# Mutations in a nanobody designed against a clostridial stress responsive protein

The target is a stress responsive protein from Clostridia, or possibly one domain of it: MIRHIVMWSFPEQAEGADKKANMSKIREALLALRPIIPEILEMEIGEDIGIGRDTWDMVLITCFADAQALNVYQNHPAHKAVSAFVAKVRQNRACVDFTIPPRLGPSIR

The starting binder is a nanobody (VHH): DVQLVESGGGLVQPGGSLRLSCAASESISDVGMLAWYRQGPGEQRELVAVILGKSVLLYADSVKGRFTISRDNAKNMVYLLMSNLRPEDTAVYYCNRDDKPPWGQGTQVTVSS

The predicted pose of the binder on its target:
């Protein structure tokens, strides 16, 4: 399985809206992708709690069966539309894709 | 099967306006993605406007500020209001849900002087 993690930072104003409004729009847009793109096995969206130093603002944590499933997600028109909006309103982006073991069901240990 | 029927296309001069309509045969209230796409001559179909979930509106850069997508859930209608039309907006326009078949026949928009 592949874990796809993206982090962003945002300026205080972009695209005619403040940071809070832009982050709320991105969160709503990302959550709407789940019922549309079945390749998304897991999706978690976090917002920074504001107490650390040198923290960014938002994280997306997703999981896909393999590299082909990740590719289907990244090329889906709905995802491209969301990604294009994020690119206009973000300051920074970082991404890590890494392999994780398949889920085998609940551990009894 | 949800059927989607596009209408409202036509010939228009540059700078003109059109309103495209899309009639759905079933309720659209719970659809995760309602979108307008277009396909120009020799081109691939491209997304131009989308409603994601209940209220997220997103637009291709080429149409932002000129096109407005909306819906009327009571009438099962999706609309595309196009203003300040340009020759490069010439295409067949398609309404679709969830980026999946079935696709309608589309409605032709031609922007020409």
């Amino acid at each position: 399985m592949i874990r796809h993690i993206v982090m962003w930072s945002f300026p205080e104003q972009a695209e005619g809206a403040d940071k809070k409004a832009n982050m709320s729009k991105i969160r709503e847009a990302l959550l709407a992708l789940r019922p549309i793109i079945p390749e998304i096995l897991e999706m978690e969206i976090g917002e920074d709690i504001g107490i650390g130093r040198d923290t960014w603002d938002m994280v997306l944590i997703t999981c896909f069966a393999d590299a082909q499933a990740l590719n289907v997600y990244q090329n889906h028109p709905a995802h491209k539309a969301v990604s294009a909006f994020v690119a206009k309103v973000r300051q920074n982006r970082a991404c890590v894709d890494f392999t994780i073991p398949p889920r085998l069901g609940p551990s009894i240990r | 099967d949800v059927q989607l029927v596009e209408s409202g296309g036509g010939l228009v001069q540059p700078g003109g306006s059109l309103r495209l309509s899309c009639a759905a045969s079933e309720s659209i209230s719970d659809v995760g993605m309602l979108a307008w796409y277009r396909q120009g001559p020799g081109e691939q179909r491209e997304l131009v406007a989308v409603i994601l979930g209940k209220s997220v509106l997103l637009y291709a850069d080429s149409v932002k500020g000129r096109f407005t997508i909306s819906r009327d859930n009571a009438k099962n209608m999706v609309y595309l209001l196009m203003s300040n039309l340009r020759p490069e907006d010439t295409a067949v326009y398609y309404c679709n849900r969830d980026d999946k078949p079935p696709w309608g026949q589309g409605t032709q928009v031609t922007v020409s002087s």

Residues are numbered sequentially along each chain, without an antibody numbering scheme. All structures and changes in binding are computed, and none is measured.

The site is largely helical, formed by two stretches of the target, K25 to I36 and H76 to K88, together with E15 in a loop. The nanobody's CDR2 reaches across both stretches, its CDR1 meets target I36 and A78, and its CDR3 lies against target H76 and P77. In its framework, L47 touches target P77, while D61 and K64 form salt bridges with target K88 and E15, respectively. Each mutant is made from the running best and compared with it, and only predicted improvements are carried forward.

## S55G

Binder S55, in CDR2, only grazes target E28. Replacing it with glycine is predicted to improve binding, and the mutant becomes the running best. G55 has no lasting contact with the target, so the gain may come from greater backbone freedom.

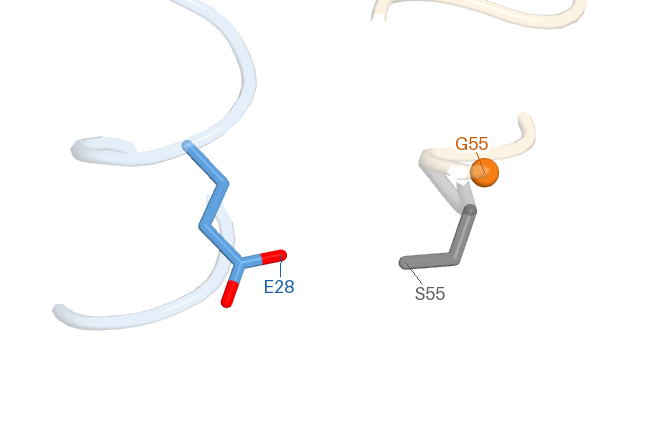
S55G beside target E28, with the old side chain in gray, the new residue in orange and the target in blue. Dashes in these pictures mark polar contacts in a single prediction; a bond that most other predictions lack is treated as absent in the text.

## V56A

Binder V56, in CDR2, rests against target K25, E28 and A29. Shortening it to alanine is predicted to impair binding severely. A56 retains only A29, which binder L52 now also touches. In this setting, the added contact apparently cannot make up for the lost packing.

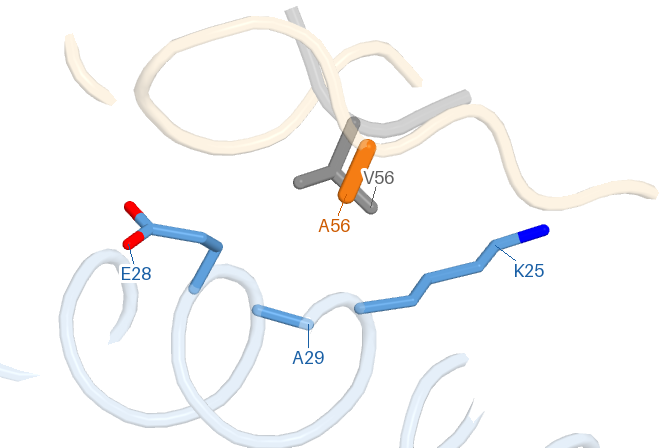
V56A with target K25, E28 and A29.

## K100D

Binder K100, in CDR3, makes no persistent contact with the target. Reversing its charge is predicted to impair binding greatly. D100 also stays clear of the target, but binder M33 trades target I36 for P77, suggesting an indirect shift in how the loops sit.

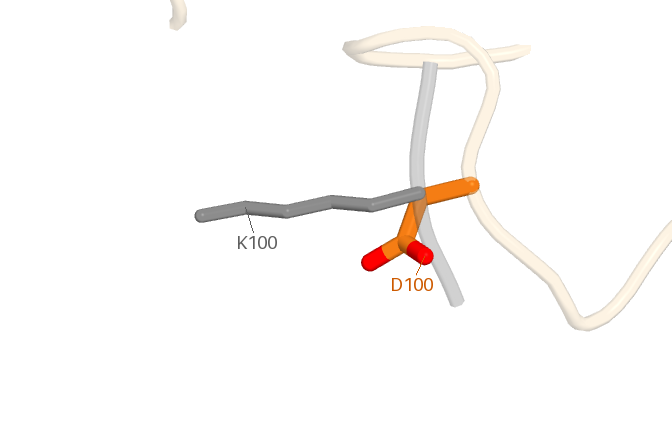
K100D, with no target residue near enough to be drawn.

## M33L+D98Q+D99Q

Binder M33, in CDR1, lies against target I36 and A78. In CDR3, D98 brushes target I36 and H76, and D99 meets H76 and P77. Together, the mutations are predicted to impair binding sharply. The mutant cannot be placed reliably on the target, and no single mutation can be blamed.

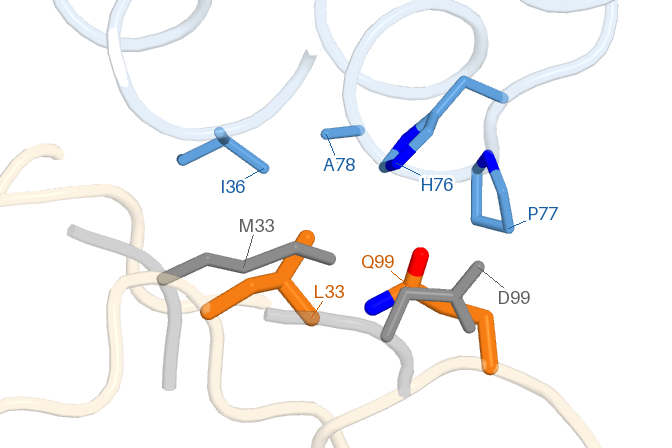
M33L and D99Q with target I36, H76, P77 and A78.

## D99E

This mutation lengthens binder D99, which touches target H76 and P77, while keeping its charge. It is predicted to impair binding strongly. E99 contacts only P77, so negative charge alone seems insufficient, and the extra methylene may spoil the fit beside the histidine.

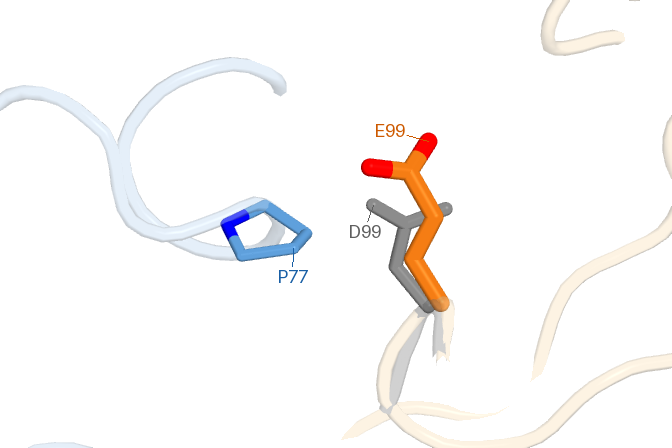
D99E with target P77, the old binder laid onto the new pose.

## G53R

Arginine replaces binder G53, a CDR2 residue in faint contact with target A32. The change is predicted to impair binding severely, and no dependable pose emerges. The loop may lack room for arginine, or may need a backbone shape that favors glycine.

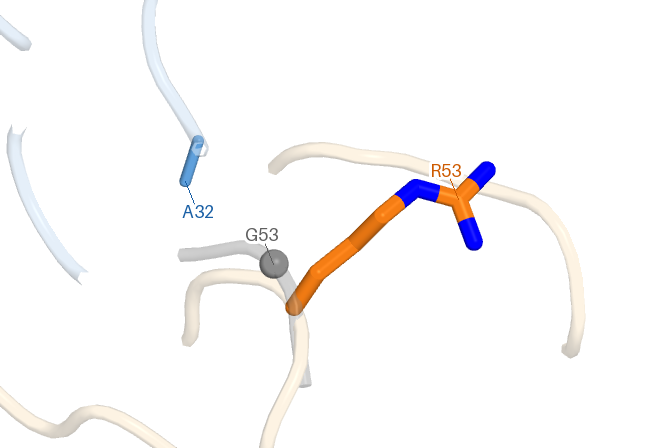
G53R beside target A32.

## V56I

Isoleucine adds one carbon to binder V56, which sits against target K25, E28 and A29. The addition is predicted to impair binding greatly. I56 keeps E28 and A29 but loses K25, perhaps because extra bulk disturbs the loop's close approach to the helix.

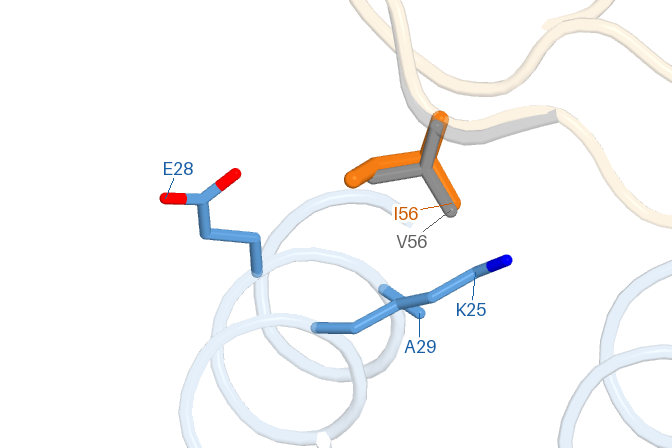
V56I with target K25, E28 and A29.

## D99T

Threonine takes the place of binder D99 against target H76 and P77. This is predicted to impair binding. T99 touches P77 alone, suggesting that a branched, neutral side chain cannot reproduce the fit of aspartate against H76.

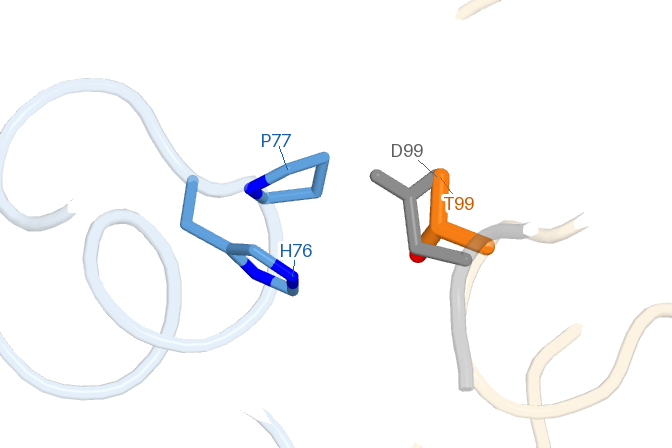
D99T with target H76 and P77.

## L58F

Binder L58, in CDR2, occupies a hydrophobic patch formed by target A81, V82 and F85. Phenylalanine here is predicted to impair binding. F58 keeps that patch and also reaches target K25 and A29, but binder V56 loses A29. The ring probably crowds its neighbor, so touching more residues need not mean fitting better.

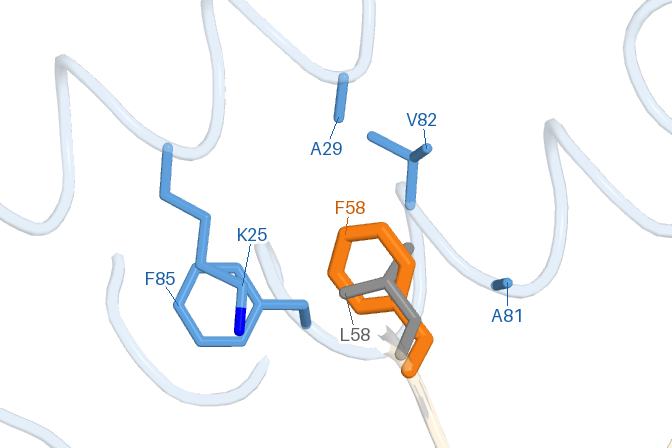
L58F with target K25, A29, A81, V82 and F85.

## D99S

Binder D99, next to target H76 and P77, becomes a small, polar serine. The substitution is predicted to impair binding. S99 holds only P77, which binder M33 now touches too. Glutamate, threonine and serine all lose H76, so aspartate's combination of length and charge may be what suits this position.

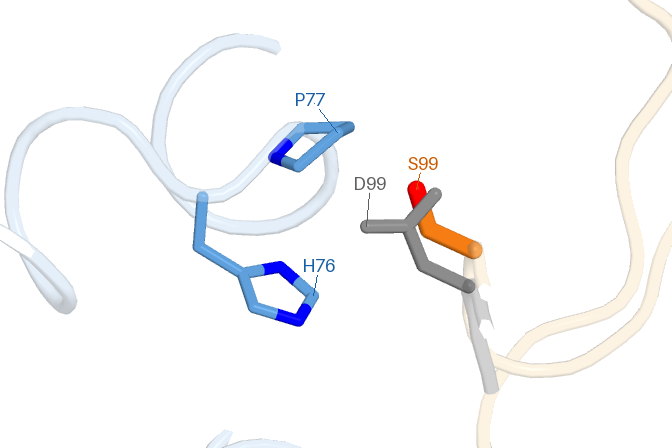
D99S with target H76 and P77.

## L57M

Binder L57, in CDR2, makes a backbone hydrogen bond with target K25. Methionine is predicted to leave binding essentially unchanged, and the running best keeps leucine. M57 only skims K25, which suggests that neither the bond nor the exact side chain is decisive.

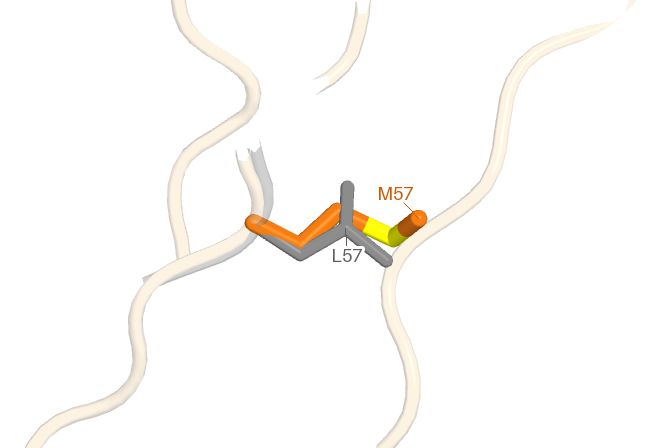
L57M, with no target residue close enough to be shown.

## V56W+L58V+D98Q

Binder V56 contacts target K25, E28 and A29, binder L58 covers A81, V82 and F85, and binder D98 lightly touches I36 and H76. Mutating all three is predicted to impair binding sharply, leaving no trustworthy pose. Tryptophan may be too large and valine too short, but their effects cannot be separated from that of D98Q.

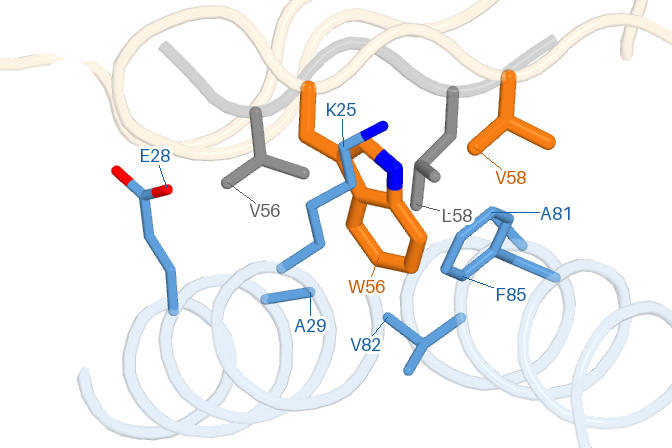
V56W and L58V with target K25, E28, A29, A81, V82 and F85.

## D98L

Leucine replaces binder D98, which has only marginal contact with target I36 and H76. The mutation is predicted to impair binding heavily, and the nanobody's placement becomes uncertain. Such light contacts do not explain the loss, though the aspartate might help to shape CDR3.

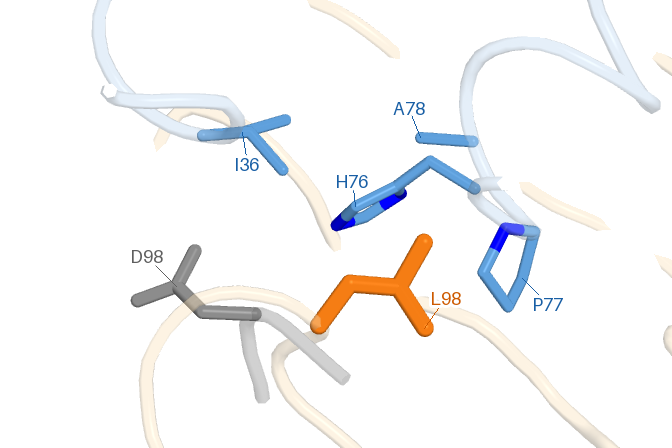
D98L with target I36, H76, P77 and A78.

## G32M

Binder G32, in CDR1, scarcely reaches target I36. A methionine in its place is predicted to improve binding, and it joins S55G in the running best. M32 lies against target A32, P35 and I36. Its flexible, nonpolar side chain probably covers hydrophobic surface that glycine leaves exposed.

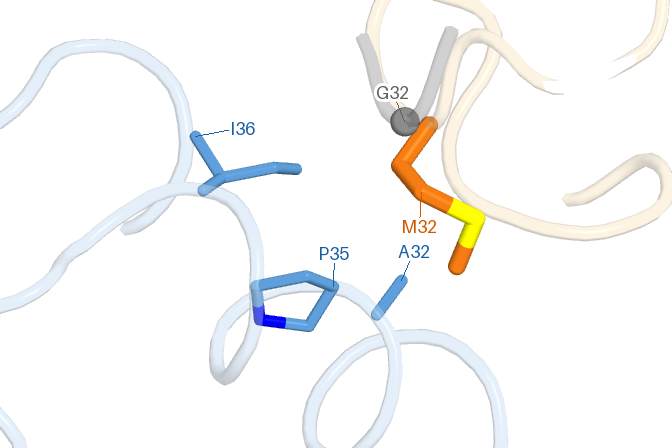
G32M with target A32, P35 and I36.

## V56S+L58R+D99S

In the running best, binder V56 meets target K25, E28 and A29, binder L58 meets A81, V82 and F85, and binder D99 touches P77. The triple mutation is predicted to impair binding severely. No reliable pose results. Burying a charged arginine in a hydrophobic patch is a plausible cause, although D99S is already unfavorable alone and V56S may contribute.

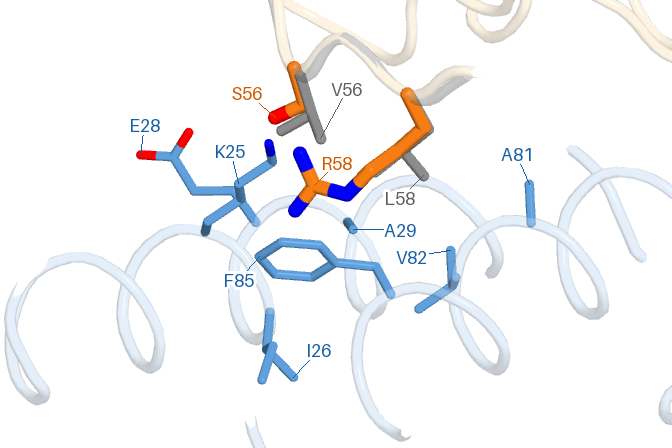
L58R and V56S laid onto the earlier design's pose, with target K25, I26, E28, A29, A81, V82 and F85.

## D30G+G55S+V56A

Binder D30, in CDR1, and G55 have no stable target contacts, while V56 rests on target K25, E28 and A29. This combination, which restores the original serine at 55, is predicted to improve binding and becomes the running best.

G30 remains out of contact, but S55 now forms backbone and side-chain hydrogen bonds with target E28. Binder A56 touches E28 and A29, and binder L52 gains target A29, A32 and L33. CDR2 appears to settle differently against the helix, perhaps helped by the smaller alanine. Since V56A alone is strongly unfavorable in an earlier background, and glycine is initially preferred at 55, these positions seem to depend on their surroundings. No one mutation can take the credit.

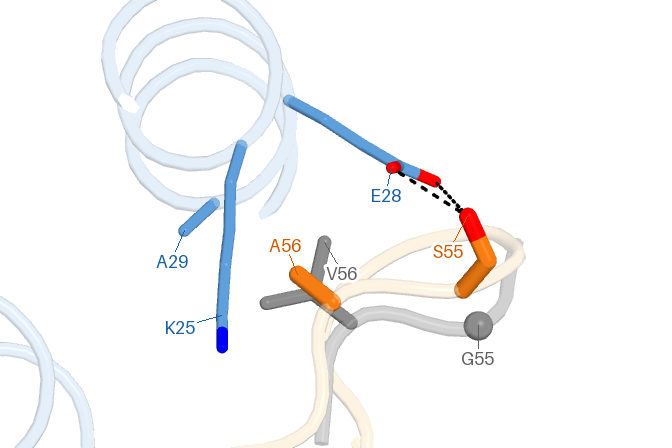
V56A and G55S with target K25, E28 and A29.

## L52R

Binder L52, in CDR2, now nestles against target A29, A32 and L33. Exchanging it for arginine is predicted to impair binding greatly, and the complex has no well-defined pose. These nonpolar residues probably offer a buried charge nothing to replace the water it loses.

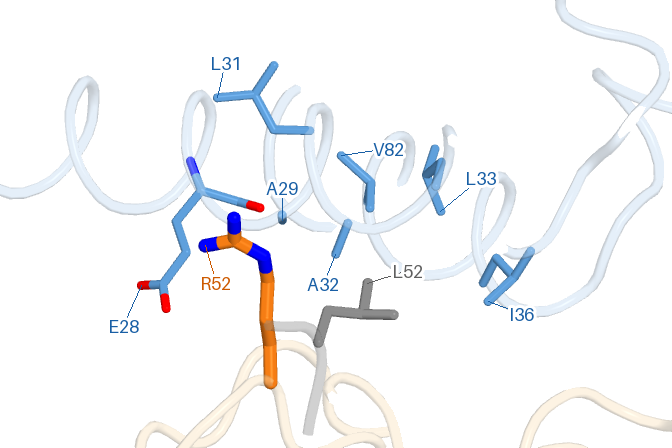
L52R laid onto the earlier design's pose, with target E28, A29, L31, A32, L33, I36 and V82.

## M33Y+L52I+D99L

Binder M33 contacts target I36, H76 and A78, binder L52 contacts target A29, A32 and L33, and binder D99 contacts H76 and P77. These mutations together are predicted to impair binding strongly. The mutant cannot be positioned with confidence. A rigid ring at 33, altered branching at 52 and the lost carboxylate at 99 could each contribute.

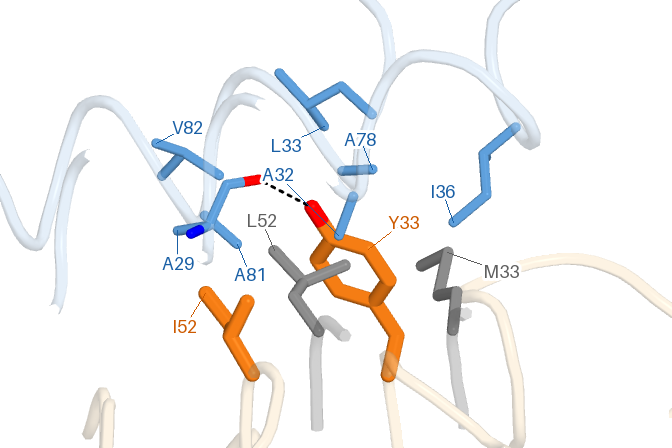
M33Y and L52I with target A29, A32, L33, I36, A78, A81 and V82.

## The final design: D30G+G32M+V56A

The best design overall is: DVQLVESGGGLVQPGGSLRLSCAASESISGVMMLAWYRQGPGEQRELVAVILGKSALLYADSVKGRFTISRDNAKNMVYLLMSNLRPEDTAVYYCNRDDKPPWGQGTQVTVSS

Because S55G is reversed, it differs from the start by D30G+G32M+V56A. Together these mutations are predicted to improve binding greatly, and the interface is modelled with confidence.

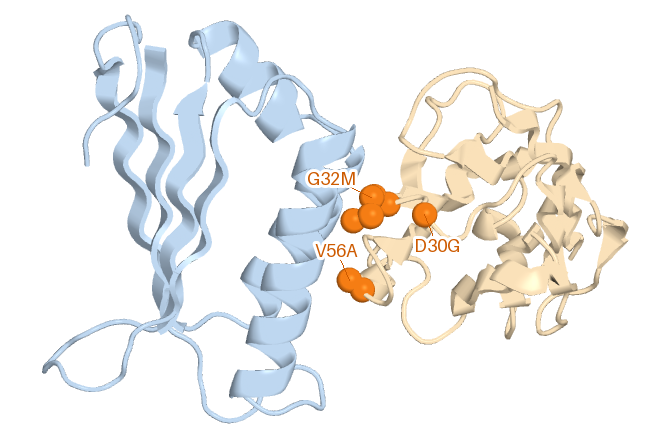
The final complex, with the target in pale blue, the binder in pale orange and side chains that differ from the start as orange spheres.

## What the target wants from a binder

The predictions favor well-fitted nonpolar side chains across the target's helices. Binder M32 covers target A32 and P35, and binder M33 spans I36, H76 and A78. Binder L52 lies on target A29, A32 and L33, and binder L58 on A81, V82 and F85. Position 56 favors a small nonpolar residue, with alanine preferred only in the background containing G30, M32 and S55.

Polar contacts surround this core. Binder K54 and S55 hydrogen-bond to target E28, and position 57, beside target K25, accepts leucine or methionine. The framework keeps its contact with target P77 and its salt bridges to E15 and K88, although no mutant tests them. In CDR3, the predictions favor aspartate at 99, against target H76 and P77, over every replacement tried.

They argue against arginine at binder positions 52 and 53, extra bulk at 56 or 58, leucine at 98 and charge reversal at 100. Even residues with little direct contact can be costly to change, and a mutation predicted to impair binding alone may still belong in a favorable combination.